# Shaping a helical minibinder against a STAS/SEC14 domain

A protein surface rich in aromatic and aliphatic side chains poses a problem of fit. A binder has to displace water from those groups without crowding them, while finding partners for any polar atoms it buries. Here the surface belongs to a bacterial STAS/SEC14 domain-containing protein, and the binder is a 63-residue miniprotein that presents two helices to it. Every structure and outcome below is computed, and none comes from a binding measurement.

Target sequence: MDFRVSIPEGQDYVLIEVFKPITSNFALEFGCEARKLGEEFNLKKFLFDVRGAPNIQSVAKNYVFAYKELPEIKFPKSAISAFLLDQGDDSHEFIELAFKNAGYTLMSFTRQDEAIEWLKSH

Starting binder: SNSSPAERKQKILDALTAGLKLVAPRIRYVKENVPGGDHRDQLLKDYTEDYQMLERLYAEVAA

Folding the sequences together gives this model.
């Protein structure tokens, strides 16, 4: 299993668990499934658990993903996204900057409870 | 967003500049530290293509 998209019981966010290193094509796949489930249940909050899933795509391709490809799969600009990272994993730093500059709302965390609390505050 | 179109454009250019600043040192590191051969050549090719693509994206936005 490469990734799993679900809505945890009693929660108002979509959980995306990623189990493999991330390329742009792979991120399109799980991003599209996250969007579909969010639309089905009218949810705007997303928790991307990418612990153990470093971003291995080139800097230019990460930029293109954020500015061109993510809008093409219609991932909502209104989404509130939390990224759950391993401590010391700086592989997502550029894509996070690119997402924020593209107009998406996100914040990164190394603790799951803090990520969930941040999502609840919105 | 509360930012103007000009401010959003500048943020995009700043992100692309940050990308260029990330890739340039990788190219230098490979030239100085990786022994010659097919592996070094592939790394240089990949990072140079990455840099060149970022330059093209920058030029598109700046126009």
């Amino acid at each position: 299993m490469d990734f799993r998209v679900s809505i945890p019981e009693g929660q108002d966010y979509v959980l995306i668990e990623v189990f493999k290193p991330i390329t742009s094509n792979f991120a399109l796949e799980f991003g599209c499934e996250a969007r579909k489930l969010g639309e089905e249940f009218n949810l705007k909050k997303f928790l991307f658990d990418v612990r153990g899933a470093p971003n291995i795509q080139s800097v230019a391709k990460n930029y293109v993903f954020a500015y061109k490809e993510l809008p093409e799969i219609k991932f909502p600009k209104s989404a509130i996204s939390a990224f759950l990272l391993d401590q010391g994993d700086d592989s997502h730093e550029f894509i996070e900057l690119a997402f924020k500059n593209a107009g998406y709302t996100l914040m990164s965390f190394t603790r799951q409870d803090e990520a969930i609390e941040w999502l609840k505050s919105h | 967003s509360n930012s103007s179109p000009a401010e959003r454009k500048q943020k995009i250019l700043d992100a692309l500049t940050a990308g260029l600043k990330l890739v340039a040192p990788r190219i230098r590191y490979v030239k100085e530290n990786v022994p010659g051969g097919d592996h070094r050549d592939q790394l240089l090719k990949d990072y140079t293509e990455d840099y060149q693509m970022l330059e093209r994206l920058y030029a598109e936005v700046a126009a």

In the starting model, the binder's first helix lies against target Val59, Tyr63, Tyr67, Phe94, Leu97 and Asn101. Its second helix meets target Ser58, Val59, Ala60, Tyr63 and Val64. Each variant is built from, and compared with, the best design so far, called the current lead. Residues belong to the binder unless marked as the target's.

1. Val61→Tyr enlarges a second-helix residue that only grazes target Tyr63. Predicted binding is essentially unchanged, and the starting design remains the current lead. The tyrosine finds no lasting partner, so its ring probably adds little buried surface.

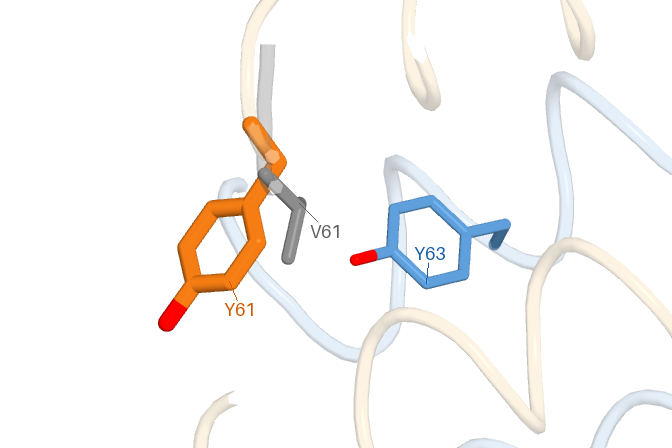
Val61→Tyr beside target Tyr63, with the old side chain in gray, the new one in orange and the target in blue. The close-ups each come from a single predicted structure, whose polar contacts are dashed; only those that persist from model to model count as bonds in the text.

2. Ser3→Trp changes a loop residue near the N-terminus that has no stable contact with the target. This variant is a far better predicted binder and becomes the current lead. Trp3 rests against target Asn101 and Gly103, although Leu57 loses touch with target Val64. Glycine leaves the backbone exposed, and the flat indole ring plausibly covers a patch that serine is too small to reach.

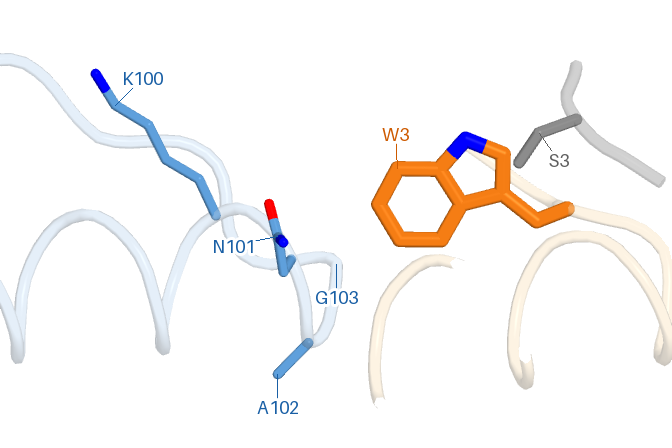
Ser3→Trp with target Lys100, Asn101, Ala102 and Gly103.

3. Arg26→Tyr comes with Asp50→Leu. Arg26, on the first helix, brushes target Val59, while Asp50, on the second, hydrogen-bonds to the backbone of target Val59 and Ala60. The pair is expected to reduce affinity sharply and is dropped. No reliable bound arrangement emerges. A leucine side chain cannot accept hydrogen bonds from backbone NH groups, which is a likely cause, though the tyrosine may contribute.

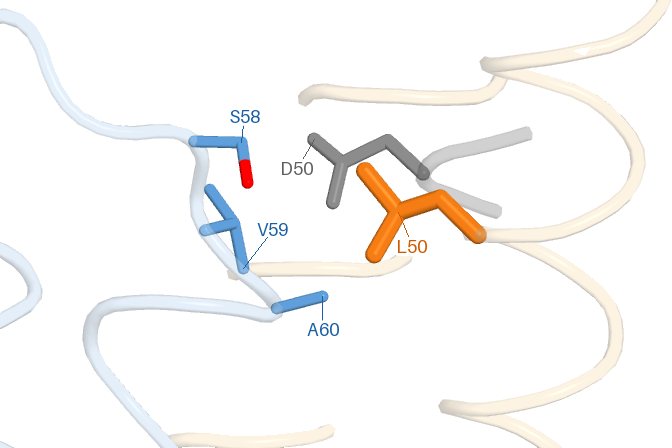
Asp50→Leu with target Ser58, Val59 and Ala60.

4. Leu22→Phe and Leu54→Ile alter a leucine on each helix. Both old side chains touch target Val59, and Leu54 also meets target Ala60. The result is a much poorer predicted binder, so both leucines stay. The model cannot place this variant with confidence. A bulky ring and a branch next to the backbone may fit badly here, even though both are hydrophobic.

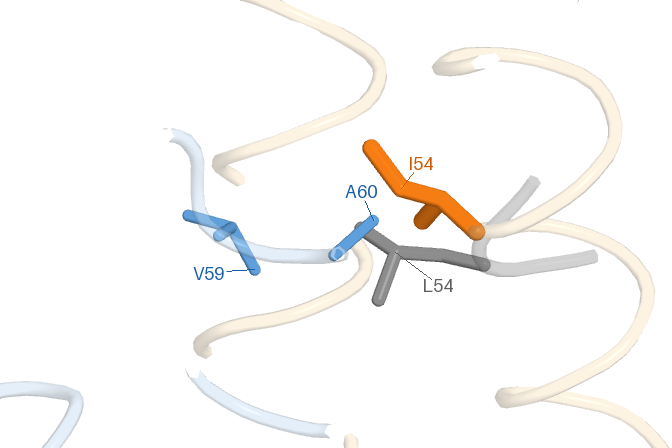
Leu54→Ile with target Val59 and Ala60.

5. Arg56→Lys exchanges basic residues at a second-helix position with no persistent target contact. Expected affinity stays about level, and the current lead keeps its arginine. Lysine also stays clear of the target and preserves the charge, which probably explains the indifference.

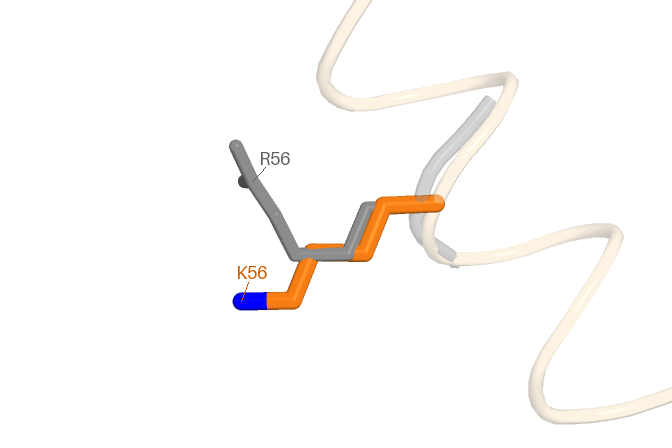
Arg56→Lys, with no target residue near enough to draw.

6. Lys11→Gln, Val23→Phe and Leu54→Val arrive together. On the first helix, Lys11 lies against target Asn101 and forms a backbone hydrogen bond with it, and Val23 touches target Val59. Leu54 covers target Val59 and Ala60. Predicted binding is far poorer, and none of the substitutions is kept. There is no trustworthy complex to inspect, but phenylalanine could crowd target Val59 while the shorter Val54 leaves a gap. The glutamine's share is unknown.

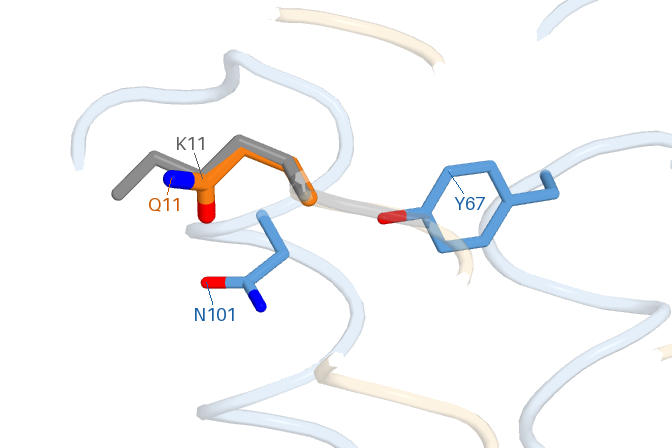
Lys11→Gln near target Tyr67 and Asn101, with the variant laid onto the earlier design's pose.

7. Leu22→Met is paired with Leu54→Ile, again replacing the leucines around target Val59 and Ala60. This combination is expected to reduce affinity and is set aside. Met22 now lies against target Glu93 and Phe94 instead of Val59, while Ile54 keeps the old leucine's partners. The loss is milder than in variant 4, which differs only at position 22, suggesting that flexible methionine is easier to accommodate there than phenylalanine.

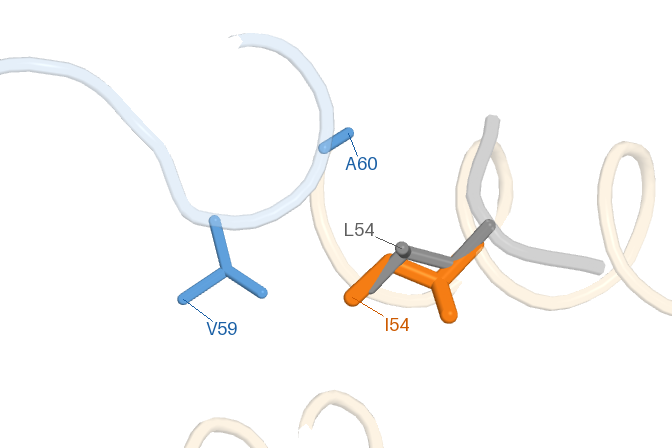
Leu54→Ile alongside target Val59 and Ala60.

8. Ala15→Leu and Pro25→Gly both fall in the first helix. Ala15 touches target Asn101, whereas Pro25 has no regular partner on the target. Together they are expected to enhance affinity greatly, and both join Trp3 in the current lead. Leu15 reaches target Tyr63, Tyr67, Phe94, Leu97, Ala98 and Asn101, and Gly25 stays off the interface. Leu57 gains target Ala60 and Val64, while Trp3 loses its contacts. The leucine may help by burying more surface, or removing a proline may let the helix settle better. This variant cannot separate the two.

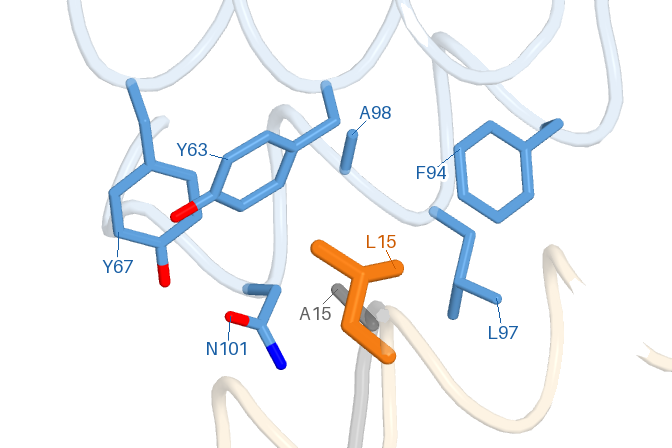
Ala15→Leu among target Tyr63, Tyr67, Phe94, Leu97, Ala98 and Asn101.

9. Leu22→Ile, Asp50→Glu and Leu54→His all change neighbors of target Val59. In the current lead, Leu22 also touches target Phe94, Asp50 bonds to the backbone of target Val59 and Ala60, and Leu54 rests on the same pair. The variant is a far poorer predicted binder and is discarded. Its position on the target is uncertain. Glutamate may carry the carboxylate past its backbone partners, and histidine puts a polar ring against nonpolar groups, but any of the three could be responsible.

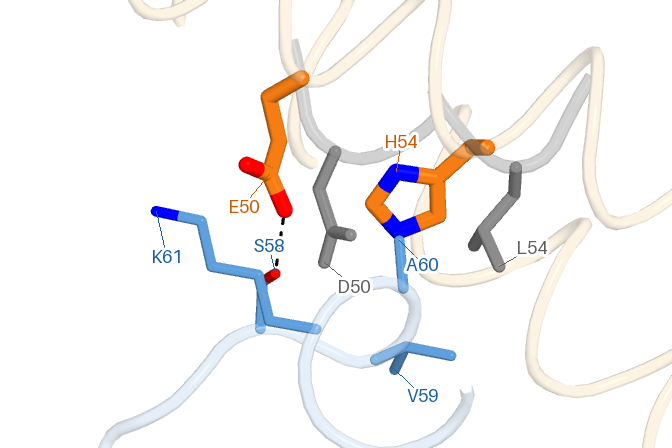
Asp50→Glu and Leu54→His with target Ser58, Val59, Ala60 and Lys61.

10. Leu15→His, Leu16→Thr and Gly19→Gln run along one face of the first helix. Leu15 sits among the target's aromatic rings, Leu16 touches target Tyr63, and Gly19 skims target Val59 and Phe94. A large reduction in affinity is expected, so the current lead stands. The model finds no convincing way to dock the variant. Burying polar groups on this face is probably costly, and glutamine may need room that glycine does not.

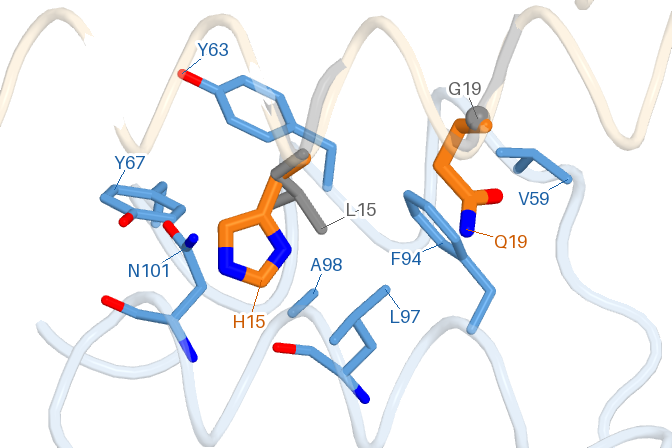
Leu15→His and Gly19→Gln, laid onto the earlier design's pose, near target Val59, Tyr63, Tyr67, Phe94 and Leu97.

11. Ile12→Ala trims a first-helix residue lying on target Tyr63 and Tyr67, and Arg56→Lys accompanies it off the interface. The variant is neither a better nor a poorer predicted binder, and is not adopted. Ala12 retains only target Tyr67. Meanwhile, Trp3 returns to target Asn101 and Gly103, and Glu60 forms a salt bridge with target Lys68. These gains may offset the lost packing.

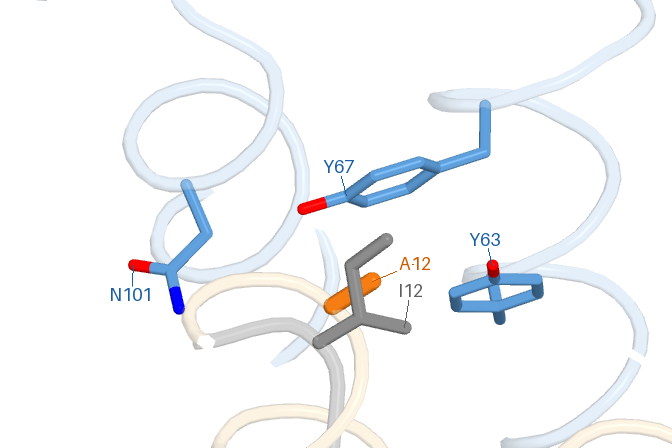
Ile12→Ala with target Tyr63, Tyr67 and Asn101.

12. Ile12→Ala now appears alone, shortening the same side chain over target Tyr63 and Tyr67. Predicted affinity hardly moves, and the current lead is unchanged. Ala12 again keeps target Tyr67, and the Trp3 contacts and Glu60 salt bridge reappear. That rearrangement therefore does not need Lys56, and may reflect a small shift in how the binder sits.

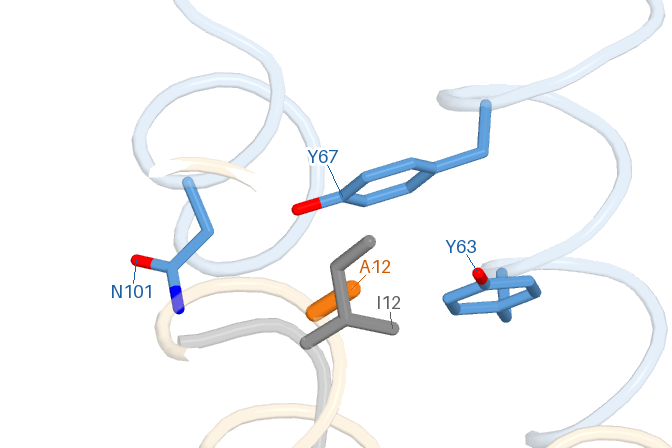
Ile12→Ala beside target Tyr63, Tyr67 and Asn101.

13. Ile12→Ala is combined with His39→Lys. Ile12 contacts target Tyr63 and Tyr67, while His39, on the second helix, has no steady partner across the interface. This is a comparable predicted binder, and it does not displace the current lead. Ala12 touches target Tyr67 and Glu60 pairs with target Lys68, though Trp3 does not regain its contacts. Lys39 remains away from the target and seems to add little.

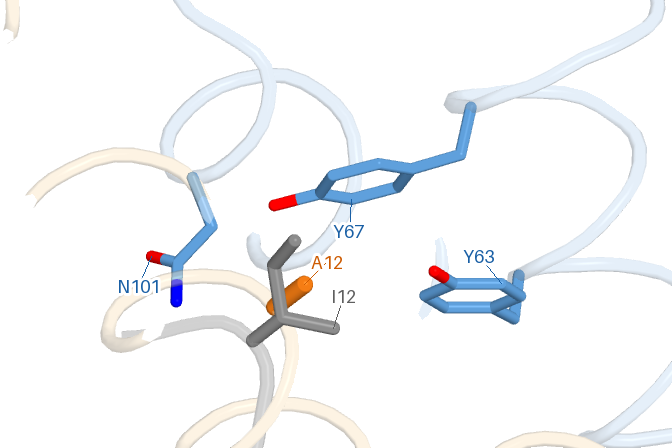
Ile12→Ala shown against target Tyr63, Tyr67 and Asn101.

14. His39→Lys by itself changes a residue outside the contact surface. No appreciable effect on affinity is expected, and the current lead keeps histidine. The lysine makes no lasting target contact either, so its charge is probably too remote to matter.

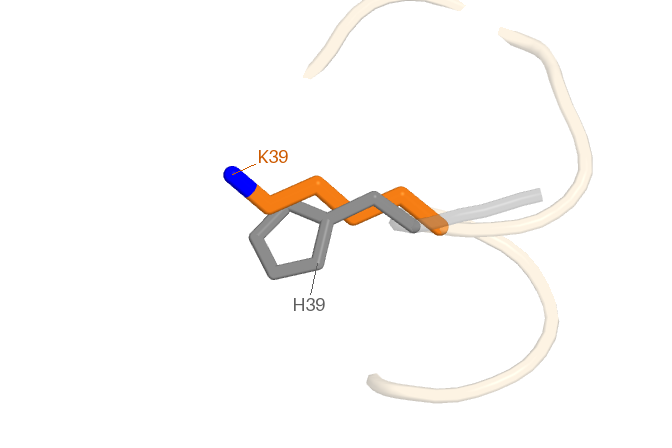
His39→Lys, with no target residue within drawing distance.

15. Leu15→Val, Ala18→Leu and Asp50→Pro involve both helices. Leu15 fills the space around target Tyr63, Tyr67 and Phe94, Ala18 lightly touches target Phe94 and Leu97, and Asp50 bonds to the target backbone. The trio makes a much poorer predicted binder and is rejected. No dependable binding mode is found. Proline removes the carboxylate and may distort the second helix, although the reshaped side chains at 15 and 18 could also hurt.

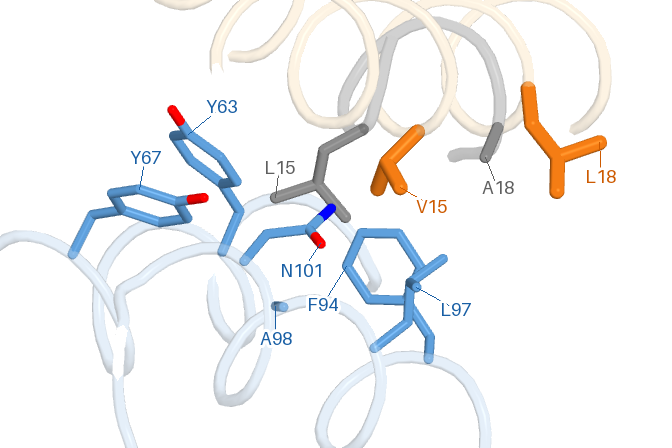
Leu15→Val and Ala18→Leu with target Tyr63, Tyr67, Phe94, Leu97, Ala98 and Asn101.

16. Ile12→Ala, Leu15→Ala and His39→Lys shrink two side chains that touch target Tyr63 and Tyr67 and change one outside the interface. The combination is expected to enhance affinity and becomes the current lead. Ala12 meets target Tyr67, and Ala15 meets target Tyr63 and Asn101. Trp3 recovers target Asn101 and Gly103, Glu60 bridges to target Lys68, and Leu57 loses target Ala60. Only position 15 distinguishes this from variant 13, so alanine appears preferable to leucine in this background, perhaps because it lets the helix seat with Trp3 engaged. That also hints that Pro25→Gly mattered in variant 8, though it is never tested alone.

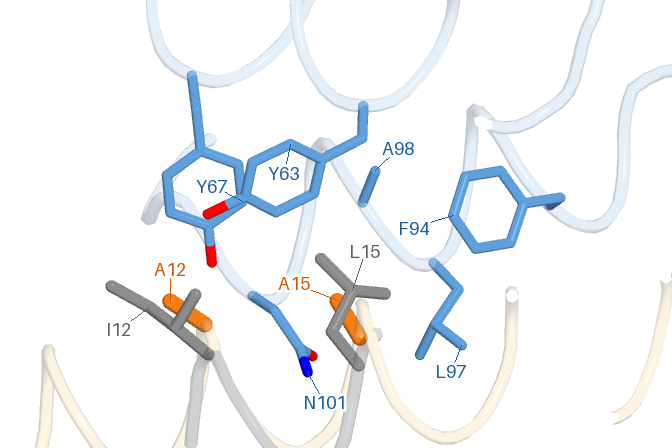
Leu15→Ala and Ile12→Ala with target Tyr63, Tyr67, Phe94, Leu97, Ala98 and Asn101.

Variant 16 is the best design overall. It carries Ser3→Trp, Ile12→Ala, Pro25→Gly and His39→Lys, with position 15 back at its original alanine. It is a far better predicted binder than the start, and its interface is modelled with confidence.

Final binder: SNWSPAERKQKALDALTAGLKLVAGRIRYVKENVPGGDKRDQLLKDYTEDYQMLERLYAEVAA

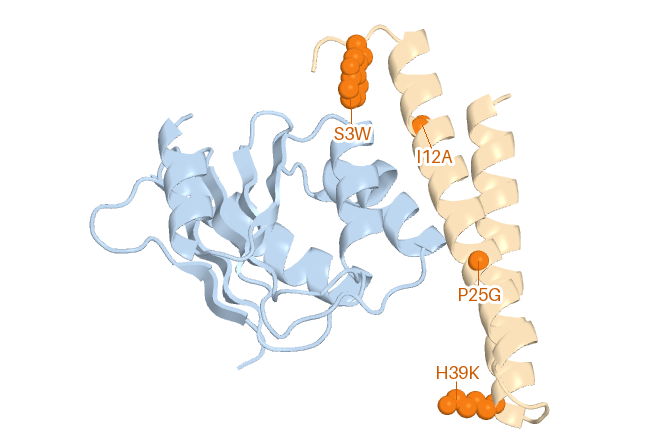
The whole final complex, with the target in pale blue, the binder in pale orange and the side chains that differ from the start as orange spheres.

For this target, the predictions favor an aspartate at binder position 50, hydrogen-bonded to the backbone of target Val59 and Ala60 and surrounded by nonpolar Leu22, Val23, Met53 and Leu54. Every variant that alters position 22, 23, 50 or 54 is a poorer predicted binder, although each carries several substitutions. Tryptophan at position 3, over target Asn101 and Gly103, gives the clearest predicted gain from a single change.

Along the target's tyrosines, the models favor a nonpolar face made of small Ala12 and Ala15 beside larger Leu16 and Leu57, so a side chain that touches more is not always preferable. Lys11 holds target Asn101, and Glu60 offers a charge partner to target Lys68. Changes tried at positions 39, 56 and 61 make little difference. With the caution that these features are tested only in combinations, the predictions argue against aromatic bulk at 22 or 23, replacing Asp50 or Leu54, polar side chains at 15, 16 and 19, and proline at 25 or 50.